How does an antibody grip a surface where exposed hydrophobic side chains sit among charged residues and loops of polar backbone? It has to cover the greasy parts while compensating any polar group that it takes out of water. That is the problem posed by our target, the U-box domain of ubiquitin conjugation factor E4 A from Pongo abelii. Every binding effect and structure described here is computed, and none is measured.

Here is the target: DACDEFLDPIMSTLMCDPVVLPSSRVTVDRSTIARHLLSDQTDPFNRSPLTMDQIRPNTELKEKIQRWLAERKQQ

And here is the starting antibody Fv: VH: EVQLVQSGAEVKKPGESLKISCKGSGYSFSSRLIGWVRQMPGKGLEWMGIILRSSGVTRYSPSFQGQVTISADKSITTAYLQWSSLKASDTAMYYCARNSYRKPLAYWGQGTLVTVSS VL: DIVMTQTPLSSPVTLGQPASISCRSSQSFDSSNSGNALSWLQQRPGQPPRLLIYDISNRASGVPDRFSGSGAGTDFTLKISRVEAEDVGVYYCMQYHFLIVTFGGGTKVEIK

Predicted complex (target, then binder):
């Protein structure tokens, strides 16, 4: 099983491109928030205004996930 | 492994406050949503809202916005559902539930029966 | 916003016979819309709900293969190929979409 830290908290799927929502500070997958913003330009966790250009990568988490995937493939 | 254990049944009068709990065990509760579901006697399931325990962020169903408070205590791995003033119509079974990898609402607590009568 | 309508409300069935439960959503939610596809819960008498089927057709761990899910768009079906005594209970369809959960009204399966 993937570590809970690595899962998108909305979709419960493994994040491919984790990003930080600036207002709520929650990390989600980019694809999850991109779909949300097509219909509702808010942070889904606190309703603060949000646009795609305000989203920042969570590169540390992305690297942890990629390392974890590489390790399990070798097993 | 993952268990959701809820506080015991409650018998209350209208106007009283109440706070019930859902204690999780297992890894990584900080990154998981805990949801609350109401089931009135003989009726179906109603989603009340969720909390992301790690941040305390909540999202309520419109029907329950302003009616209840969902909260969490990160230090003891517990989520709470709270009323400031109970009504007889709050009589119901209340469940907590959480997602698992790719599986929505895969884990459920045993339920807390709340009875509100004069 | 989203309404999930289940039919029938009650499904009395003879042991060993099939049962079929329908769920209709007021809005289409194919996987391309970033939401979870439809799930099914089972609630046996006196017990909490249990996840039965997720992502339309995937059985949760420990669920017998007599349970199958299908559907697309707005129309979804749960089938029990041969009903057993332990299958008595209420079945709910459910959608989980962007922090909102919507349940169907439930279908009671009982032995006649």
């Amino acid at each position: 099983d993937a570590c809970d830290e690595f899962l998108d908290p909305i979709m419960s799927t493994l994040m491919c491109d984790p990003v930080v929502l600036p207002s709520s500070r929650v990390t989600v997958d980019r694809s999850t928030i991109a779909r949300h913003l097509l219909s509702d330009q808010t942070d889904p966790f606190n309703r603060s205004p949000l646009t795609m250009d305000q989203i920042r990568p969570n590169t540390e988490l992305k690297e942890k996930i990629q390392r974890w995937l590489a390790e399990r493939k070798q097993q | 492994e993952v268990q959701l254990v809820q506080s015991g049944a409650e018998v209350k009068k209208p106007g009283e406050s109440l706070k019930i709990s859902c204690k999780g065990s297992g890894y990584s509760f900080s990154s998981r949503l805990i949801g609350w579901v109401r089931q009135m006697p003989g009726k179906g399931l109603e989603w009340m809202g969720i909390i992301l325990r790690s941040s305390g962020v909540t999202r309520y169903s419109p029907s329950f916005q302003g009616q209840v408070t969902i909260s969490a205590d990160k230090s003891i791995t517990t989520a709470y559902l709270q009323w400031s003033s109970l009504k007889a119509s709050d009589t119901a079974m209340y469940y907590c539930a959480r997602n698992s990898y790719r599986k929505p609402l895969a884990y459920w607590g045993q339920g807390t029966l709340v009875t509100v009568s004069s | 916003d989203i309404v999930m309508t289940q039919t029938p409300l009650s499904s009395p069935v003879t042991l060993g016979q099939p049962a079929s439960i329908s769920c209709r959503s007021s809005q289409s939610f194919d996987s391309s819309n970033s939401g979870n596809a439809l799930s099914w819960l089972q609630q046996r008498p006196g017990q909490p709900p249990r996840l039965l089927i997720y992502d339309i057709s995937n059985r949760a761990s420990g669920v017998p293969d007599r349970f199958s899910g299908s559907g697309a768009g707005t129309d979804f079906t749960l089938k029990i190929s041969r009903v057993e005594a332990e299958d008595v209970g209420v079945y709910y369809c459910m959608q989980y979409h962007f922090l909102i959960v919507t349940f169907g009204g439930g279908t009671k399966v009982e032995i006649k």

Numbering runs sequentially along each chain. Antibody residues are marked heavy or light, and unmarked residues are the target's. Each candidate is compared with its parent, the best design so far.

We begin with heavy Y27R, heavy S28K and heavy V57W, and predicted binding is about the same. The new basic side chains give up faint contacts around D4 and E5 without forming salt bridges. The tryptophan keeps valine's contact with F45 and reaches N46, to no evident benefit.

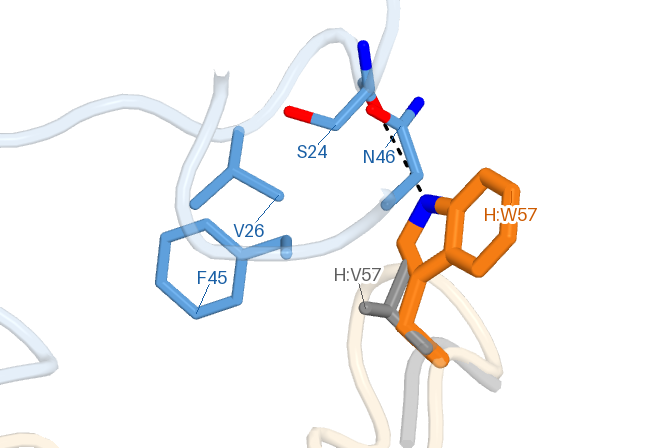
Heavy V57W near V26, F45 and N46, with the old side chain gray, the new one orange and target residues blue. Here and below, any dashes link polar atoms that lie close in one sampled model; the discussion ignores those that don't recur across predictions.

Heavy S31N, heavy V57I and heavy R102K also leave predicted binding level. The asparagine hydrogen-bonds to the backbone of L7 instead of D4, and isoleucine adds S24 to its F45 contact. Lysine preserves the bond to S12, which runs between backbones and needs no particular side chain.

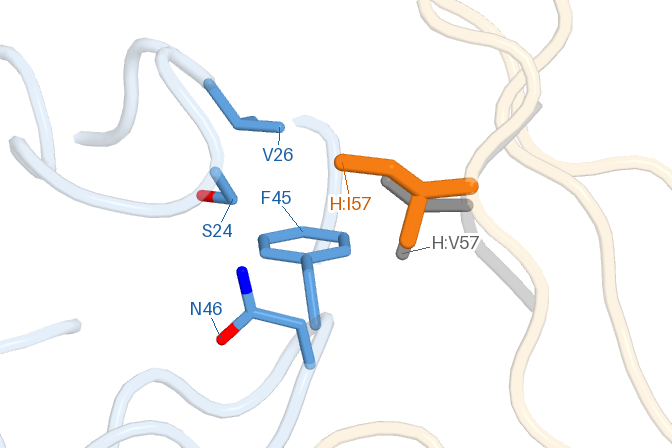
Heavy V57I beside S24, V26 and F45.

With light N36Y and light F98Y, the prediction hardly moves. Light Y36 newly lies against M11 and hydrogen-bonds to its backbone and to S12, while light Y98 covers I10, T32 and H36 as phenylalanine does. The contacts don't explain why nothing is gained.

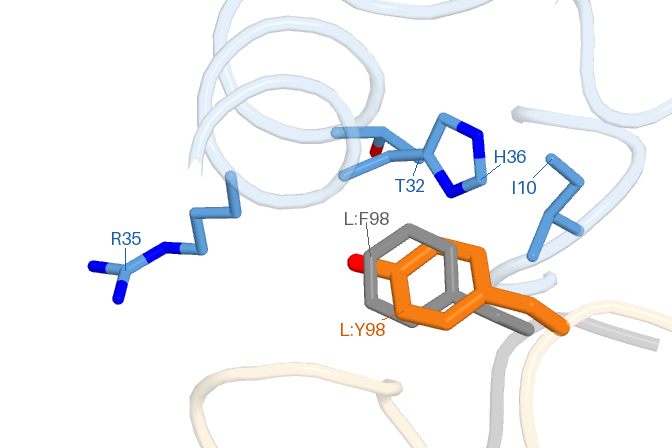
Light F98Y among I10, T32, R35 and H36.

Next come light S31D and light H97Y, with no real change in predicted binding. Neither position engages the target consistently, before or after.

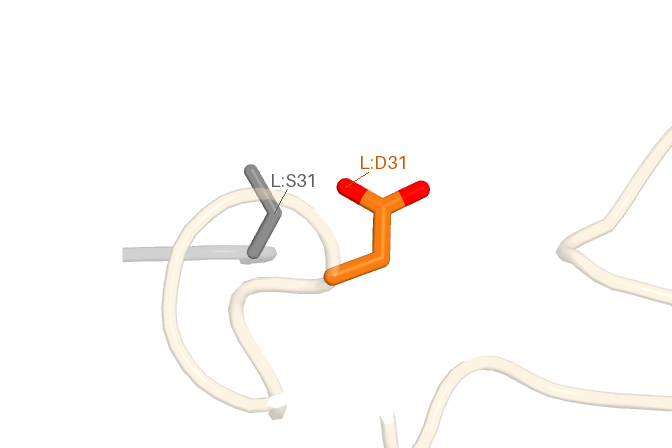
Light S31D, with no target residue near enough to draw.

Light S32W with light L99V is predicted to bind much like the parent. The tryptophan finds no lasting partner, and the shorter valine lets go of P44 but keeps hydrophobic contact with I10 and F45.

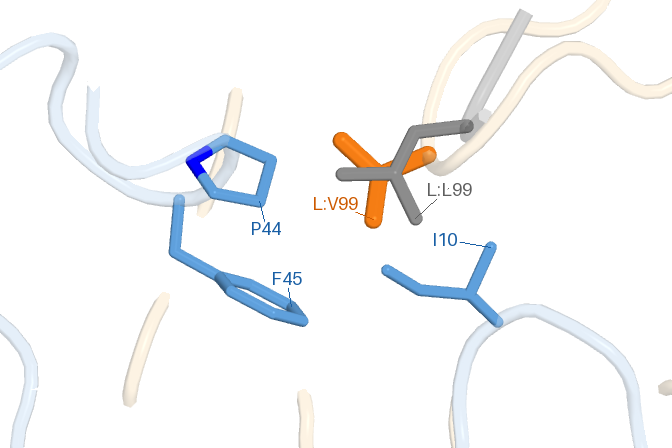
Light L99V beside I10, P44 and F45.

For heavy Y101P and light A37W, predicted binding holds steady. Proline rests against S12 in place of tyrosine's contacts with L7 and T13, and tryptophan reaches M11, which alanine does not. Losses and gains may cancel.

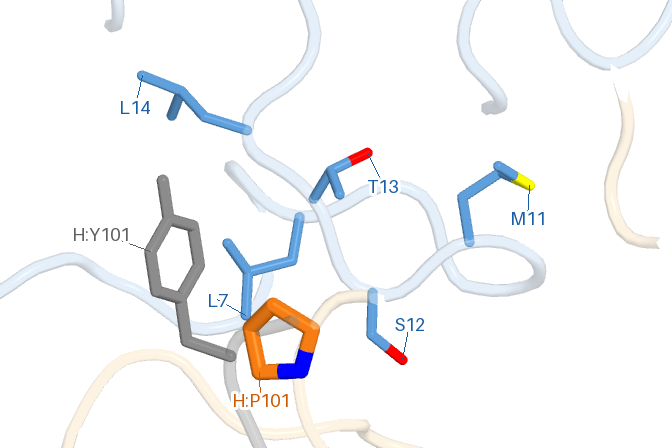
Heavy Y101P near L7, S12 and T13.

Light S34G and light H97Y make little difference to the prediction. Glycine only grazes M11, as serine does, and the tyrosine just brushes S39.

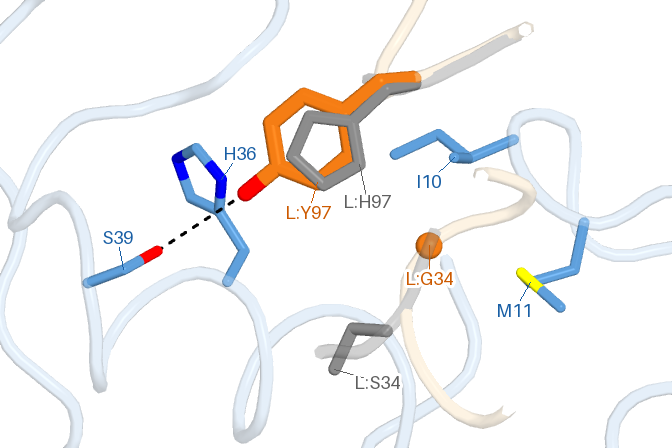
Light S34G and light H97Y near M11, H36 and S39, with the parent laid onto the new pose.

Pairing heavy S31N with light S32P leaves predicted binding essentially unchanged. The asparagine again swaps the D4 backbone for that of L7, and also leans on P9. The proline comes just within reach of R35.

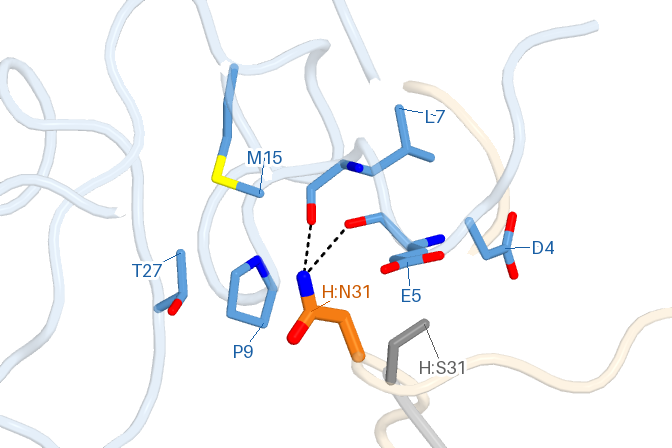
Heavy S31N among D4, E5, L7 and P9.

Heavy R59Y and light N33K come out even with the parent in predicted binding. Tyrosine removes a positive charge near R47 but sacrifices a hydrogen bond to the P44 backbone, and lysine loses asparagine's bond to R35. Relief of repulsion may offset those losses.

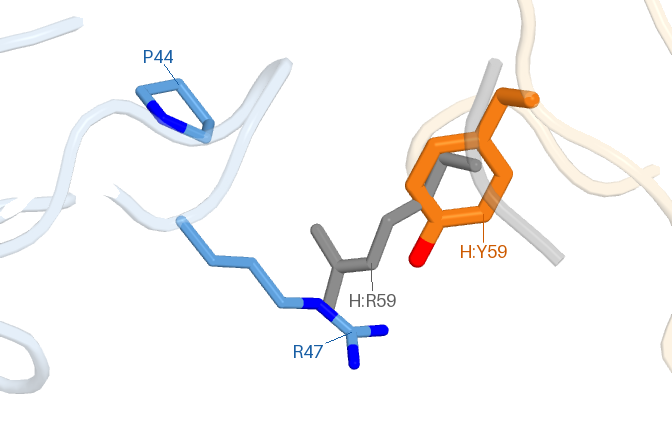
Heavy R59Y beside P44 and R47.

Heavy V57I with light G35P brings no appreciable predicted change. Isoleucine sits on F45 as valine does. Proline meets R35, while light L99 slips off I10. The parent is still the starting design.

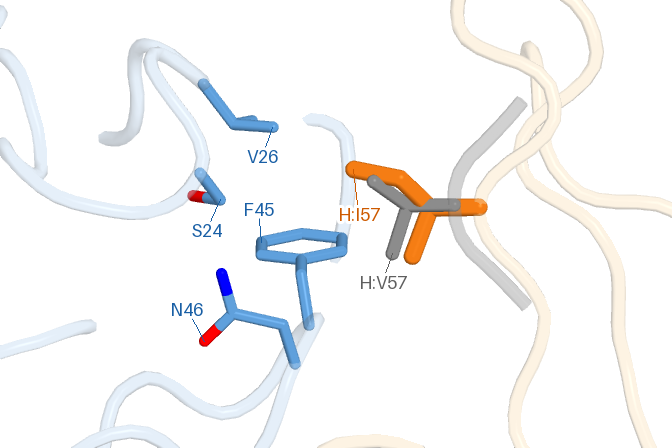
Heavy V57I near V26, F45 and N46.

The candidate with heavy Y101N, light N36Y and light L99V is predicted to bind more tightly. Heavy N101 trades tyrosine's contacts with L7 and T13 for a backbone-to-backbone hydrogen bond with S12. Light Y36, at a previously idle position, covers I10 and M11 and bonds to the I10 backbone, while light V99 retains only F45. Heavy N99 and heavy R102 also gain bonds to the backbone of I10 and M11, respectively.

Satisfying this loop's backbone plausibly explains the gain. Both light mutations appear in earlier neutral candidates, but heavy Y101N is never tried alone, so the credit belongs to the combination. All three carry forward.

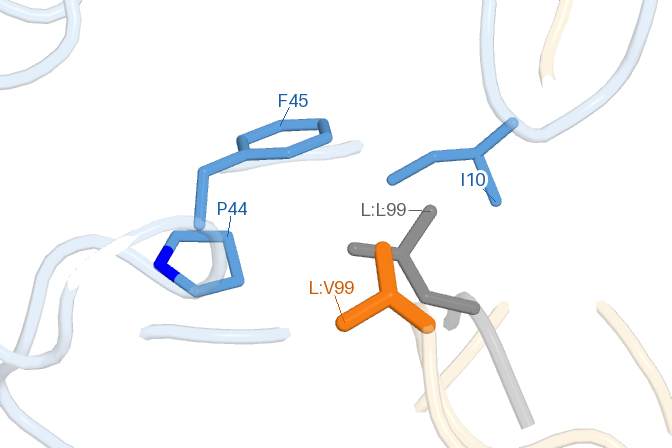
Light L99V with I10, P44 and F45.

On this new parent, heavy N101M and light Y36I make predicted binding weaker. Methionine loses the backbone bond to S12. Isoleucine, lacking tyrosine's reach and hydroxyl, no longer holds I10 or M11. Either loss could matter, and neither mutation is kept.

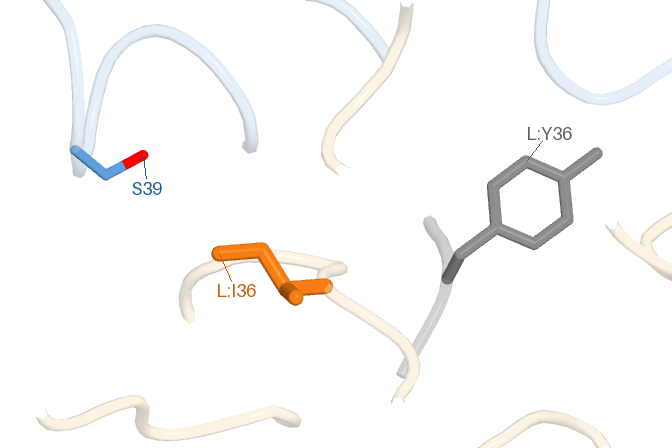
Light Y36I and target S39, with the parent laid onto the new pose.

Now take heavy S30V and light G35S: predicted binding is far stronger. Valine gives up serine's side-chain hydrogen bond to D4 but keeps the backbone one, and light S35 only skims I10, M11 and R35.

The larger changes are among their neighbors. Heavy L33 gains a backbone-to-backbone bond with P9, the backbone of light S34 bonds to R35, and light Y36 adds a bond to the M11 backbone. Meanwhile, heavy Y27 leaves D1 and heavy S31 loses its bond to the D4 backbone. The loops may be settling into a closer fit, though we cannot say which mutation is responsible. This candidate becomes the parent.

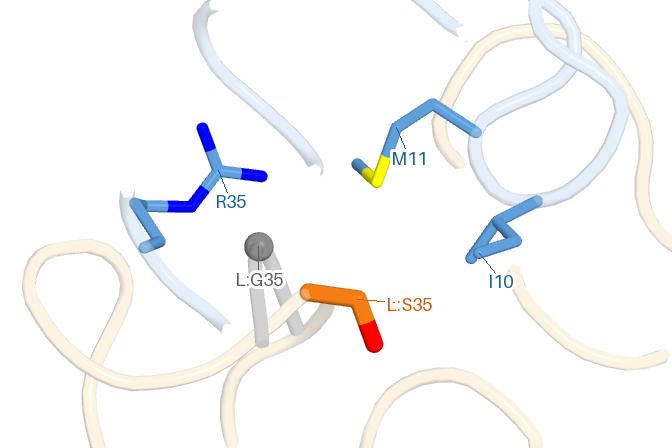
Light G35S near I10, M11 and R35.

With heavy R32P, light S34M and light F98V, the antibody is predicted to bind far more weakly. Proline touches D4 and P9 but cannot replace arginine's salt bridge to D4, and the backbones of heavy V30 and heavy S31 release D4 too. Methionine loses the bond to R35, and valine gives up T32 and R35 while picking up P44. New contacts from heavy F29 and heavy S31 evidently do not compensate.

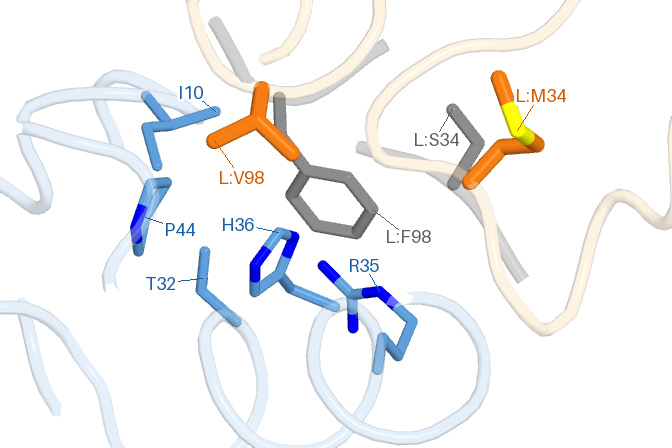
Light F98V and light S34M among I10, T32, R35 and H36.

Heavy L52F, heavy N101Q and light Y36W give much weaker predicted binding. In the parent, these positions meet P9 and V26, S12, and I10 and M11, respectively. Each replacement is larger, so crowding is possible, but this candidate cannot be placed reliably on the target and its contacts are unknown.

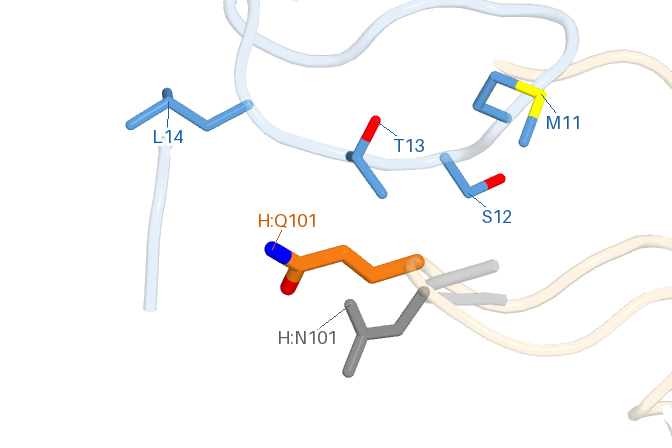
Heavy N101Q near M11, S12 and T13, with the candidate laid onto the parent's pose.

Predicted binding is weaker with heavy S31N, heavy T58A and light F98Y. Asparagine exchanges serine's hydrogen bonds to D4 for contact with E5. Alanine, like threonine, hardly reaches F45, and tyrosine adds a bond to the H36 backbone. Elsewhere, heavy L33 loses its backbone bond to P9, and heavy V57 leaves V26.

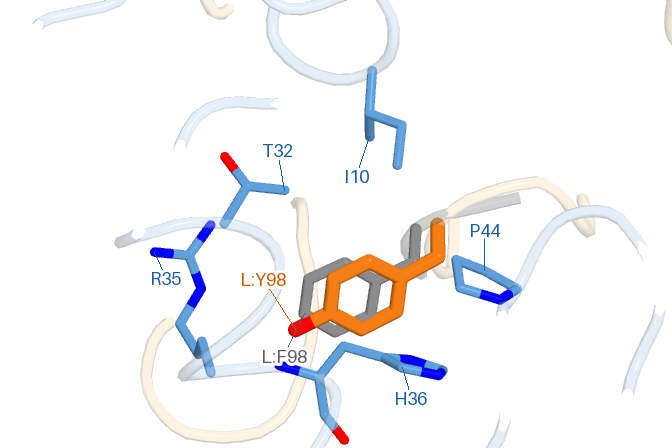
Light F98Y beside I10, T32, R35 and H36.

Heavy S31N and light F98Y alone are also predicted to bind more weakly than the parent, so the decline does not require heavy T58A. The same hydrogen bonds to D4 and P9 disappear, despite tyrosine's added bond to H36.

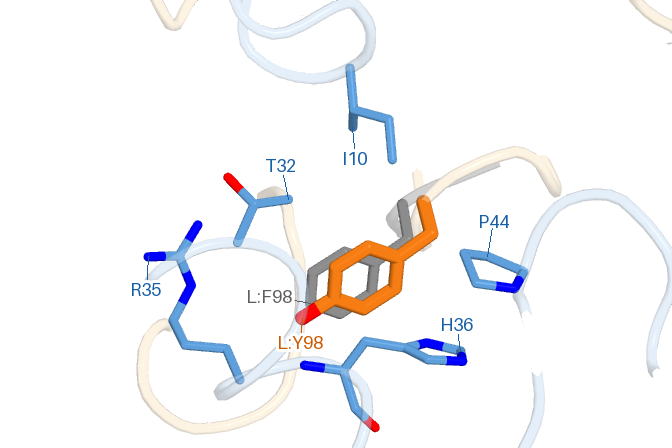
Light F98Y with I10, T32, H36 and P44.

Heavy S31N with light S32P, on this parent, gives weaker predicted binding. Asparagine keeps its backbone bond to D4 but replaces serine's side-chain bond with one to L7, and proline presses closer to R35 and L38. Again heavy L33 loses its bond to P9. This same pair is neutral in the starting design, which lacks that bond, suggesting that asparagine becomes costly once the loop has such a fit to lose.

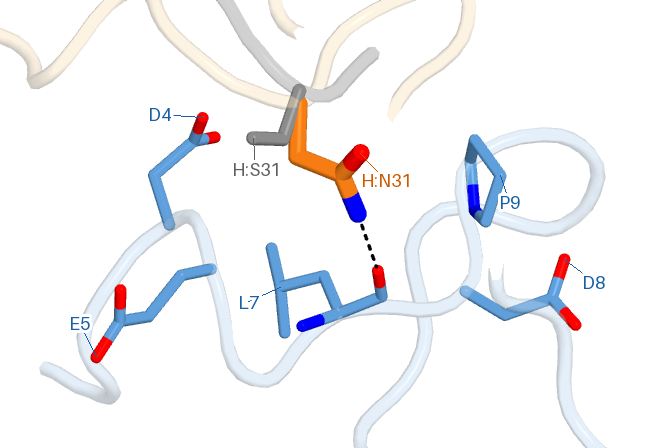
Heavy S31N near D4, L7 and P9.

The best design therefore carries heavy S30V, heavy Y101N, light G35S, light N36Y and light L99V. It is predicted to bind far more tightly than the start, with a confidently modelled interface.

Its sequence is: VH: EVQLVQSGAEVKKPGESLKISCKGSGYSFVSRLIGWVRQMPGKGLEWMGIILRSSGVTRYSPSFQGQVTISADKSITTAYLQWSSLKASDTAMYYCARNSNRKPLAYWGQGTLVTVSS VL: DIVMTQTPLSSPVTLGQPASISCRSSQSFDSSNSSYALSWLQQRPGQPPRLLIYDISNRASGVPDRFSGSGAGTDFTLKISRVEAEDVGVYYCMQYHFVIVTFGGGTKVEIK

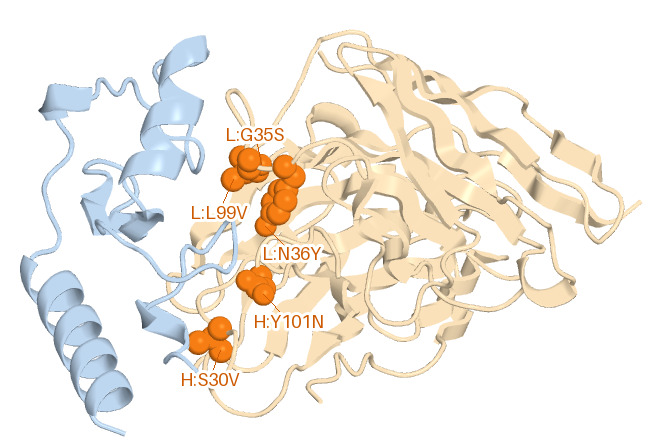
The whole final complex, with the target pale blue, the binder pale orange and side chains that differ from the start as orange spheres.

So what does this target want? The predictions favor hydrogen bonds along its backbone from P9 to S12, supplied by heavy L33, heavy N99, heavy N101, heavy R102 and light Y36, whose ring also covers I10 and M11. Around D4, they favor a positive charge at heavy R32 and a small hydroxyl side chain at heavy S31. Heavy V30 and light S35 are favored as a pair, perhaps for how they position their neighbors. Aliphatic heavy L52, heavy V57 and light V99 cover the hydrophobic surface around V26 and F45, while aromatic light F98 spans I10 and the helix from T32 to H36.

The predictions disfavor combinations that remove the D4 salt bridge, break those backbone bonds or enlarge several closely fitted residues at once. Extra bulk or charge at the rim brings no predicted gain, and an added contact is worth little if the neighboring backbone loses its hold.